Side-chain chemistry at an antibody interface with a bacteriocin export transporter

A site that mixes exposed leucines with charged and polar side chains poses a double problem: a binder must cover the greasy surface while compensating any polar group it strips of water. Here that site is a largely helical patch on a putative bacteriocin export ABC transporter (lactococcin 972 group) from Bacillota, and the binder is an antibody Fv. Every structure and binding outcome below is computed rather than measured.

Target sequence: MIQIDKITKTFGNRVILKDYSLEIHQNSFTVIAGPSGSGKSTLLNIMGLLDVPDSGNVTLLDQRNLKPFSRSASTMLRKHIGYLFQNFALVPEKTVEYNLKIAMEGYKHSKDAMIDALKQVGLPNILDQYVYQCSGGEQQRIAIARLLLKPCDLILADEPTGSLDEANKYLIFDLLKTLQKLGKTLVIVTHDPDLIAQADNVIYLET

Starting design: VH: QVQLVQSGAEVKKPGASVKVSCKAFGYTFTNYDIHWVRQAPGQGLEWVGWIITYNGKTNYAQKFQGRVTMTRDTSISTAYMELSRLRSDDTAVYYCARGFVLLPPMDIWGQGTMVTVSS VL: DIQMTQSPSSVSASVGDRVTIACRASESVRMLLNWYQQRPGKAPQLLIYAVDILDSGVPSRFSGSGSGTDFTLTINSLQPEDFATYYCQQSYSDPHTFGGGTKLEIK

Here is the predicted structure of the unmutated complex.
Amino acid sequence: MIQIDKITKTFGNRVILKDYSLEIHQNSFTVIAGPSGSGKSTLLNIMGLLDVPDSGNVTLLDQRNLKPFSRSASTMLRKHIGYLFQNFALVPEKTVEYNLKIAMEGYKHSKDAMIDALKQVGLPNILDQYVYQCSGGEQQRIAIARLLLKPCDLILADEPTGSLDEANKYLIFDLLKTLQKLGKTLVIVTHDPDLIAQADNVIYLET
Amino acid sequence: QVQLVQSGAEVKKPGASVKVSCKAFGYTFTNYDIHWVRQAPGQGLEWVGWIITYNGKTNYAQKFQGRVTMTRDTSISTAYMELSRLRSDDTAVYYCARGFVLLPPMDIWGQGTMVTVSS
Amino acid sequence: DIQMTQSPSSVSASVGDRVTIACRASESVRMLLNWYQQRPGKAPQLLIYAVDILDSGVPSRFSGSGSGTDFTLTINSLQPEDFATYYCQQSYSDPHTFGGGTKLEIK
Repeated sequence: MIQIDKITKTFGNRVILKDYSLEIHQNSFTVIAGPSGSGKSTLLNIMGLLDVPDSGNVTLLDQRNLKPFSRSASTMLRKHIGYLFQNFALVPEKTVEYNLKIAMEGYKHSKDAMIDALKQVGLPNILDQYVYQCSGGEQQRIAIARLLLKPCDLILADEPTGSLDEANKYLIFDLLKTLQKLGKTLVIVTHDPDLIAQADNVIYLET
Repeated sequence: QVQLVQSGAEVKKPGASVKVSCKAFGYTFTNYDIHWVRQAPGQGLEWVGWIITYNGKTNYAQKFQGRVTMTRDTSISTAYMELSRLRSDDTAVYYCARGFVLLPPMDIWGQGTMVTVSS
Repeated sequence: DIQMTQSPSSVSASVGDRVTIACRASESVRMLLNWYQQRPGKAPQLLIYAVDILDSGVPSRFSGSGSGTDFTLTINSLQPEDFATYYCQQSYSDPHTFGGGTKLEIK
């Protein structure tokens, strides 16, 4: 699914990743862990075509060294990659319906499909609610419902439980494990020791 | 309306096979999974297994492993369960049910198919 | 396999009563616990999923609570249509096992 071959990434004088290699297998559930500043989010952003390494090679679904904002990278992001962010990446001044619709741009959508996706994350009858009125746990479940409406094979999650209380943390983790059982490939950045302890595959970054 | 319609009652002898169909109406078949659940007369519910309608992957309760086969035909929105080497204790109503992909309850159930195994 | 134990196995009650039904899992199922209602001669119907989320059209007199291994279905102000058998079911781990059922009868 993902092949990273000897990448190096720096910001100014600080080396974030040096000569780093990694392979993510299809249908795996991988947690990337490590201390703050160890390059976890940088690595995830490179995998998700939000950044490029300074050197080395990245291969995603047999496509090598895609450049952010290129036509090929945009196609990969639209058809194959789903992202979950700690800040949810929702428009808080708009309704749940609006936020689901904008994620489906360029794809046919229906109100019934949006209702069904929301039911599957435990949020029936929330379409007309403004996102700023939703709790953090509700917002992350809306973001997962958005992934159900968008075709993707690879899910990249950056601290997906970092803004959540304990009950919502485990609910979100369980939803992500369910996506793996349905054939998705997941790469999750977290520092949460409880989630790391429950992961099947853990990669520790150090600096 | 969203519904699941199953094939009719069957009477079988021990050692035979039965194949029950479950046709989906009113929703996109591949967006949900199909579970099979049985209920012997006067007894509780027993989970038999499920099929992921999108890709055809299955998982069966261990008790049925080797005797049950679940399939689907996405072109006609239909799931099937075949149970082989029938025994008298396989006499039950067999239900199909639509399951959510996430938080997977079974929200829509078929009417049930009575399978009677007697010599 | 995760064992699901319901209690009581049956209960007699009158219209207007409050009834509670318990469900215990042999190991944690977190929040992936569902409740079904089955009227005599009919297929089961989803009542509650994810512990406490009512399915569409389910009256607010039904509620669920619990987490981990211990769960409760509560019916406030019992109605004639509520006389049925109730099943809990975990959907955390394959096989998706059911409780033994609780038959609710009119007194």

Binder residues are marked HC (heavy chain) or LC (light chain) and numbered sequentially along each chain; unmarked residues belong to the target. Each variant is built on and compared with the reference, the best design so far, initially the starting design.

The first variant combines LC Arg30→Met and LC Ser56→Asp. The arginine, in CDR-L1, lies against Tyr170, forms a salt bridge with Asp174 and hydrogen-bonds to Gln198; the CDR-L2 serine grazes Lys119. The pair is predicted to destabilize the complex greatly. No reliable pose emerges, plausibly because methionine cannot replace the charge pairing.

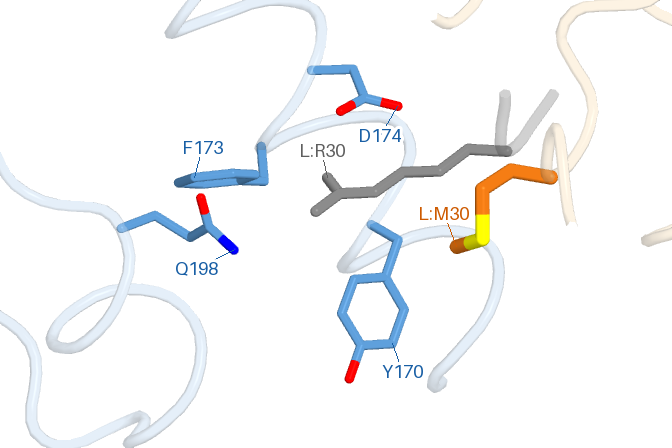
LC Arg30→Met beside Tyr170, Asp174 and Gln198, with the old side chain gray, the new one orange and target residues blue. Throughout, dashed lines are the polar contacts of just the one model drawn; some don't hold up in repeat predictions, and the text doesn't count them.

Next come HC Leu103→Ile and LC Tyr92→Pro. The CDR-H3 leucine rests on Val121, Leu171 and Leu175, while the CDR-L3 tyrosine skims Asp174 and Lys181. Predicted binding deteriorates sharply, and the binder's placement becomes uncertain. Isoleucine's branching near the backbone may fit poorly, or proline may distort its loop.

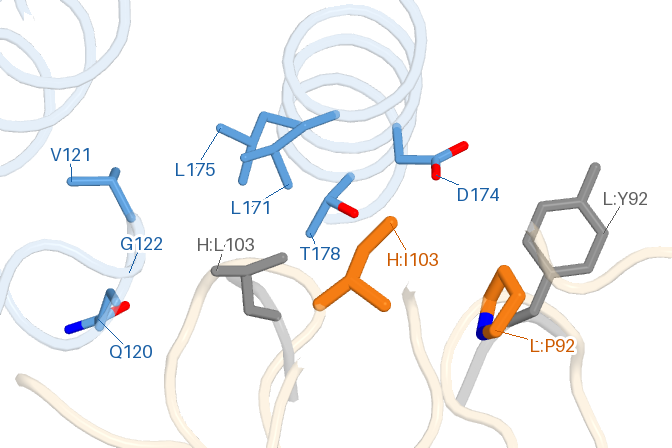
HC Leu103→Ile and LC Tyr92→Pro with Val121, Leu171, Asp174 and Leu175.

HC Asp33→Asn alters a CDR-H1 residue just reaching Leu182, and LC Ile53→Val shortens a CDR-L2 residue lying on Gly122 and Pro124. Predicted affinity improves greatly, and this variant becomes the reference. Both positions keep their contacts, so these do not explain the gain. Removing a charge beside a leucine may make burial cheaper, or valine may fit the target loop better.

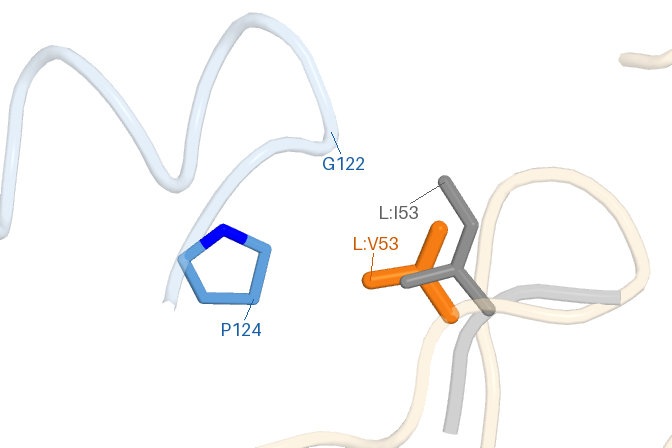
LC Ile53→Val with Gly122 and Pro124.

HC Asn55→His is paired with HC Leu103→Asn. The original CDR-H2 asparagine brushes Leu182 and Gly183; the leucine now contacts Gln120, Val121 and Leu175. The substitutions are expected to render the binder far less potent. No dependable pose results, and a polar amide probably suits the leucine's greasy surroundings badly.

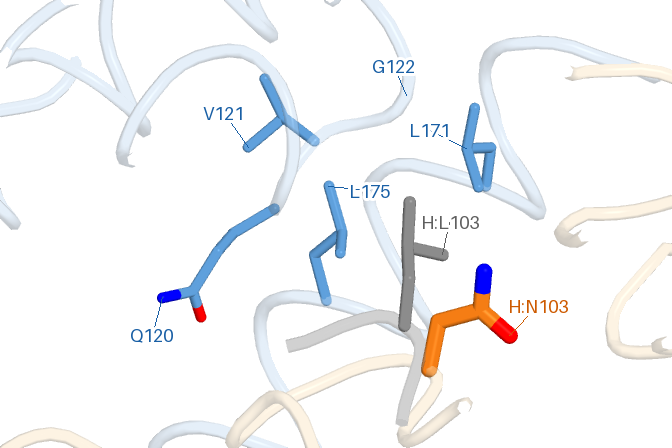
HC Leu103→Asn, laid onto the earlier design's pose, with Gln120, Val121 and Leu175.

LC Arg30→Tyr replaces the arginine that meets Tyr170, Phe173 and Asp174, while LC Val53→Ile restores the starting residue over Gly122 and Pro124. Against the reference, the computed result is far worse, with no settled binding mode. The starting design docks with that isoleucine, which casts suspicion on the lost salt bridge, although both changes may cost something.

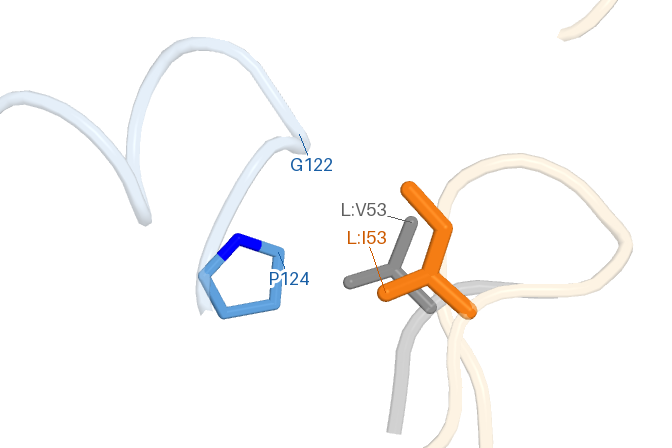
LC Val53→Ile with Gly122 and Pro124.

HC Leu103→Asp and LC Tyr92→Met revisit the leucine on Val121 and Leu175 and the tyrosine near Asp174 and Lys181. In the prediction, this variant looks like a much worse binder. Its contacts cannot be assigned, but burying a carboxylate against hydrocarbon would likely be expensive.

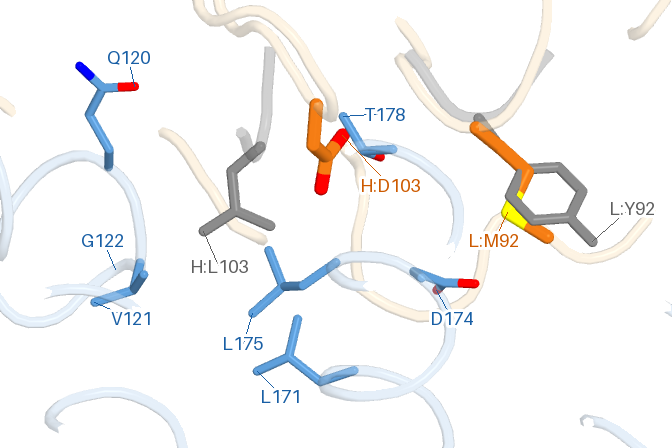
HC Leu103→Asp and LC Tyr92→Met, laid onto the earlier design's pose, with Val121, Asp174 and Leu175.

LC Val53→His changes the contact with Gly122 and Pro124, and LC Tyr92→Arg the light touch on Asp174 and Lys181. Together they strongly destabilize the modelled complex, leaving no trustworthy pose. Histidine may be too bulky for the target loop, and arginine may be repelled by Lys181.

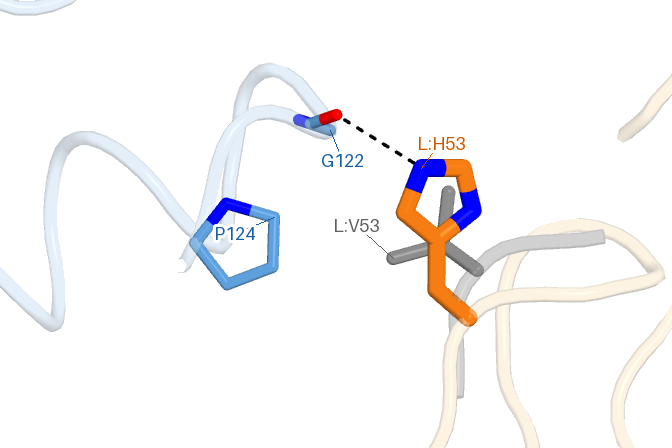
LC Val53→His with Gly122 and Pro124.

Another variant joins LC Tyr49→Arg to the same LC Tyr92→Arg. LC Tyr49, a framework residue, hydrogen-bonds to the Lys119 backbone and leans on Lys119 and Gly122. Predicted binding deteriorates severely, and the pose is unresolved. A positive charge beside Lys119 seems unfavorable, but the substitution shared with the previous variant could account for both results.

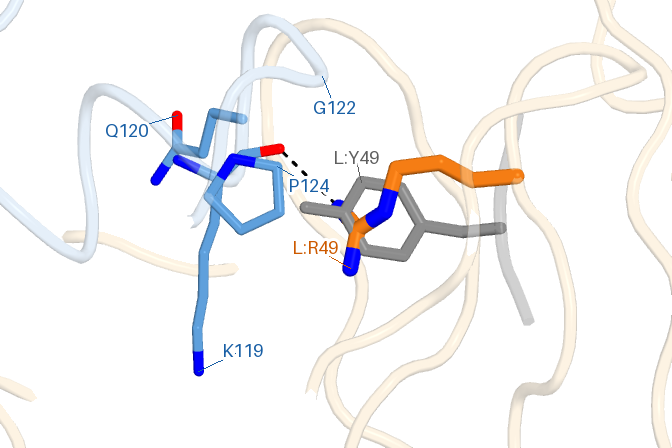
LC Tyr49→Arg with Lys119, Gln120, Gly122 and Pro124.

HC Asn31→Lys and HC Tyr54→Val sit at the rim, where the CDR-H1 asparagine grazes Gln120 and the CDR-H2 tyrosine has no lasting contact. Predicted affinity improves, and both substitutions pass into the reference. The lysine still only grazes Gln120, and the valine just reaches Leu182. A compact nonpolar group may suit that edge, though such faint contacts explain little.

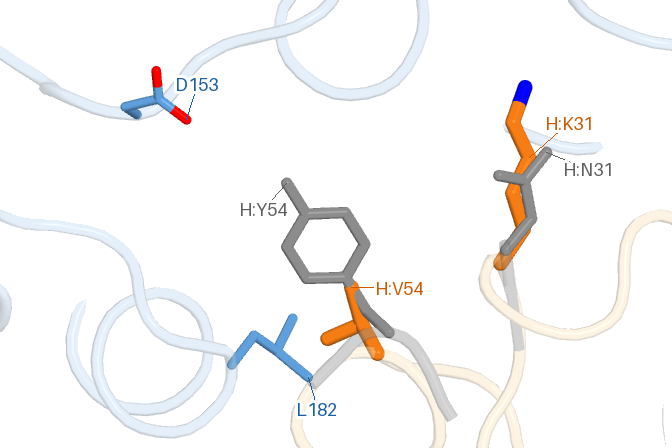
HC Tyr54→Val and HC Asn31→Lys with Asp153 and Leu182.

HC Asn55→Asp comes with HC Phe100→Lys. The asparagine now hydrogen-bonds to the Leu182 backbone, and the CDR-H3 phenylalanine covers Lys119 and Gln120. The pair is predicted to make the binder much less potent, with no convincing pose. Aspartate cannot donate a side-chain hydrogen bond and lysine would face Lys119, so either could be responsible.

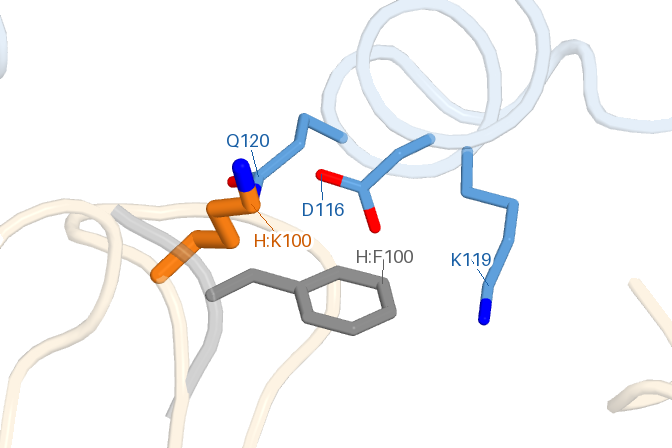
HC Phe100→Lys, laid onto the earlier design's pose, with Asp116, Lys119 and Gln120.

HC Tyr32→Ala and HC Phe100→Asp replace two rings: a CDR-H1 tyrosine that touches and hydrogen-bonds to Asp116, and the phenylalanine over Lys119 and Gln120. The computed outcome is far worse than the reference. Alanine makes no stable contact, aspartate keeps only Gln120, and HC Leu102 loses its backbone hydrogen bond to Gln120. Lys119 gains packing from HC Pro104 and LC Tyr49 and a salt bridge with LC Asp55, apparently too little to replace the aromatic surfaces.

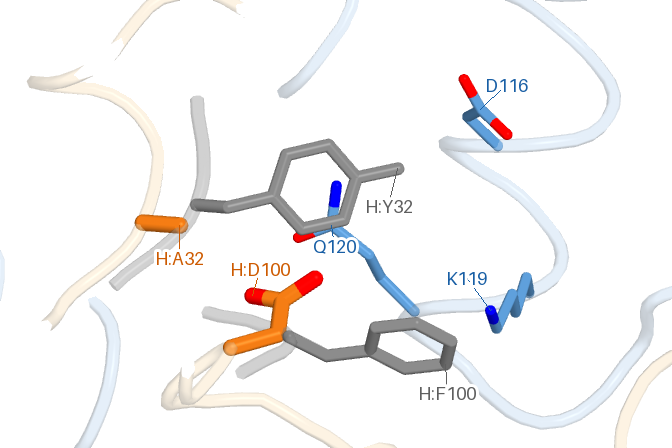
HC Phe100→Asp and HC Tyr32→Ala with Asp116, Lys119 and Gln120.

HC Leu102→Gly accompanies LC Tyr92→Leu. The CDR-H3 leucine nestles among Gln120, Leu148, Leu175, Thr178 and Leu179; the tyrosine skims Asp174. As modelled, this variant looks like a worse binder. Glycine keeps the backbone hydrogen bond to Gln120 and adds one to Thr178, while LC Leu92 brushes Asp174 and Lys181. The emptied hydrophobic pocket is the likely cost.

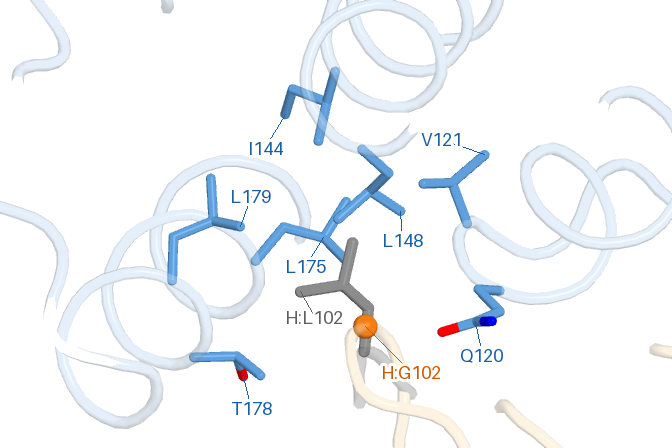
HC Leu102→Gly with Gln120, Leu148, Leu175, Thr178 and Leu179.

HC Asn33→Val and, in CDR-H3, HC Asp107→Gln change residues that lightly touch Leu182 and Lys119, respectively. They are predicted to destabilize the complex. Valine has no persistent contact, and glutamine grazes Asp116 and Lys119. HC Phe100 loses Lys119, and HC Val101 loses both Leu182 and its backbone hydrogen bond to Gln120, while HC Leu102 gains Asp174 and HC Pro104 gains Lys119. This suggests that peripheral residues help position CDR-H3.

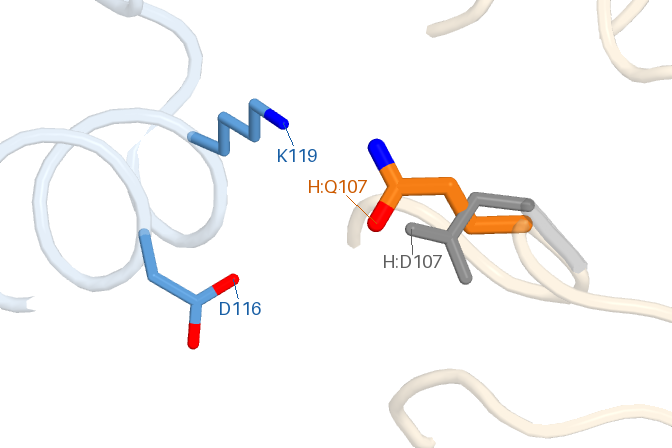
HC Asp107→Gln with Asp116 and Lys119.

LC Asp52→Asn alters a CDR-L2 residue with no regular target contact, and LC Tyr92→His the ring skimming Asp174. Predicted binding persists essentially unchanged, and the reference stays. Asparagine remains out of contact and histidine also skims Asp174, so these edge positions seem to accept conservative changes.

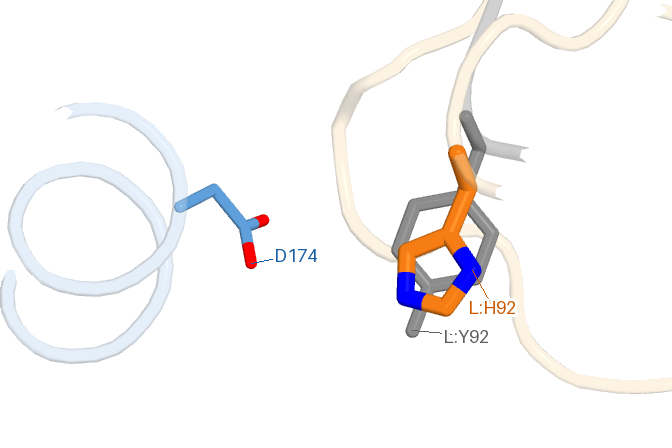
LC Tyr92→His with Asp174.

HC Phe100→Thr and LC Arg30→Tyr replace the ring on Lys119 and Gln120 and the arginine engaging Tyr170 and Asp174. Predicted affinity declines steeply, and no clear pose forms. Threonine probably covers too little surface, and tyrosine cannot form the salt bridge.

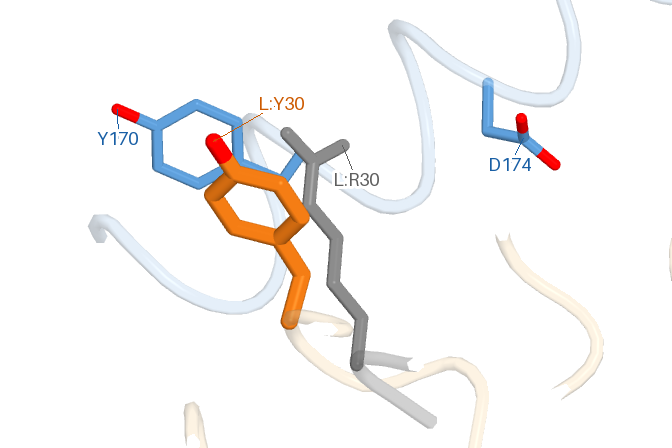
LC Arg30→Tyr with Tyr170 and Asp174.

The best design overall carries HC Asn31→Lys, HC Asp33→Asn, HC Tyr54→Val and LC Ile53→Val. It is predicted to bind far better than the start, with moderate confidence in its modelled interface.

Final design: VH: QVQLVQSGAEVKKPGASVKVSCKAFGYTFTKYNIHWVRQAPGQGLEWVGWIITVNGKTNYAQKFQGRVTMTRDTSISTAYMELSRLRSDDTAVYYCARGFVLLPPMDIWGQGTMVTVSS VL: DIQMTQSPSSVSASVGDRVTIACRASESVRMLLNWYQQRPGKAPQLLIYAVDVLDSGVPSRFSGSGSGTDFTLTINSLQPEDFATYYCQQSYSDPHTFGGGTKLEIK

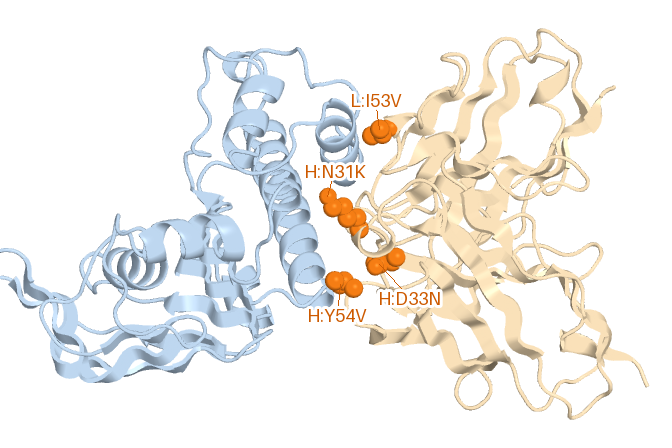
The whole final complex, with the target pale blue, the binder pale orange and side chains that differ from the start as orange spheres.

The predictions favor a hydrophobic CDR-H3: an aromatic ring at HC 100 over Lys119 and Gln120, leucines at HC 102 and HC 103 around Leu175, and backbone hydrogen bonds from HC Val101 and HC Leu102 to Gln120. Around this core, they favor matched polar partners, with LC Arg30 at Asp174, HC Tyr32 at Asp116, and LC Tyr49 and HC Asn55 bonding to the target backbone. They also prefer neutral HC Asn33 together with compact LC Val53, and HC Lys31 together with HC Val54. They disfavor shrinking the core side chains or making them polar, removing the LC Arg30 charge, and adding positive charge beside Lys119. Because every variant changes two residues, each single-position preference remains an inference.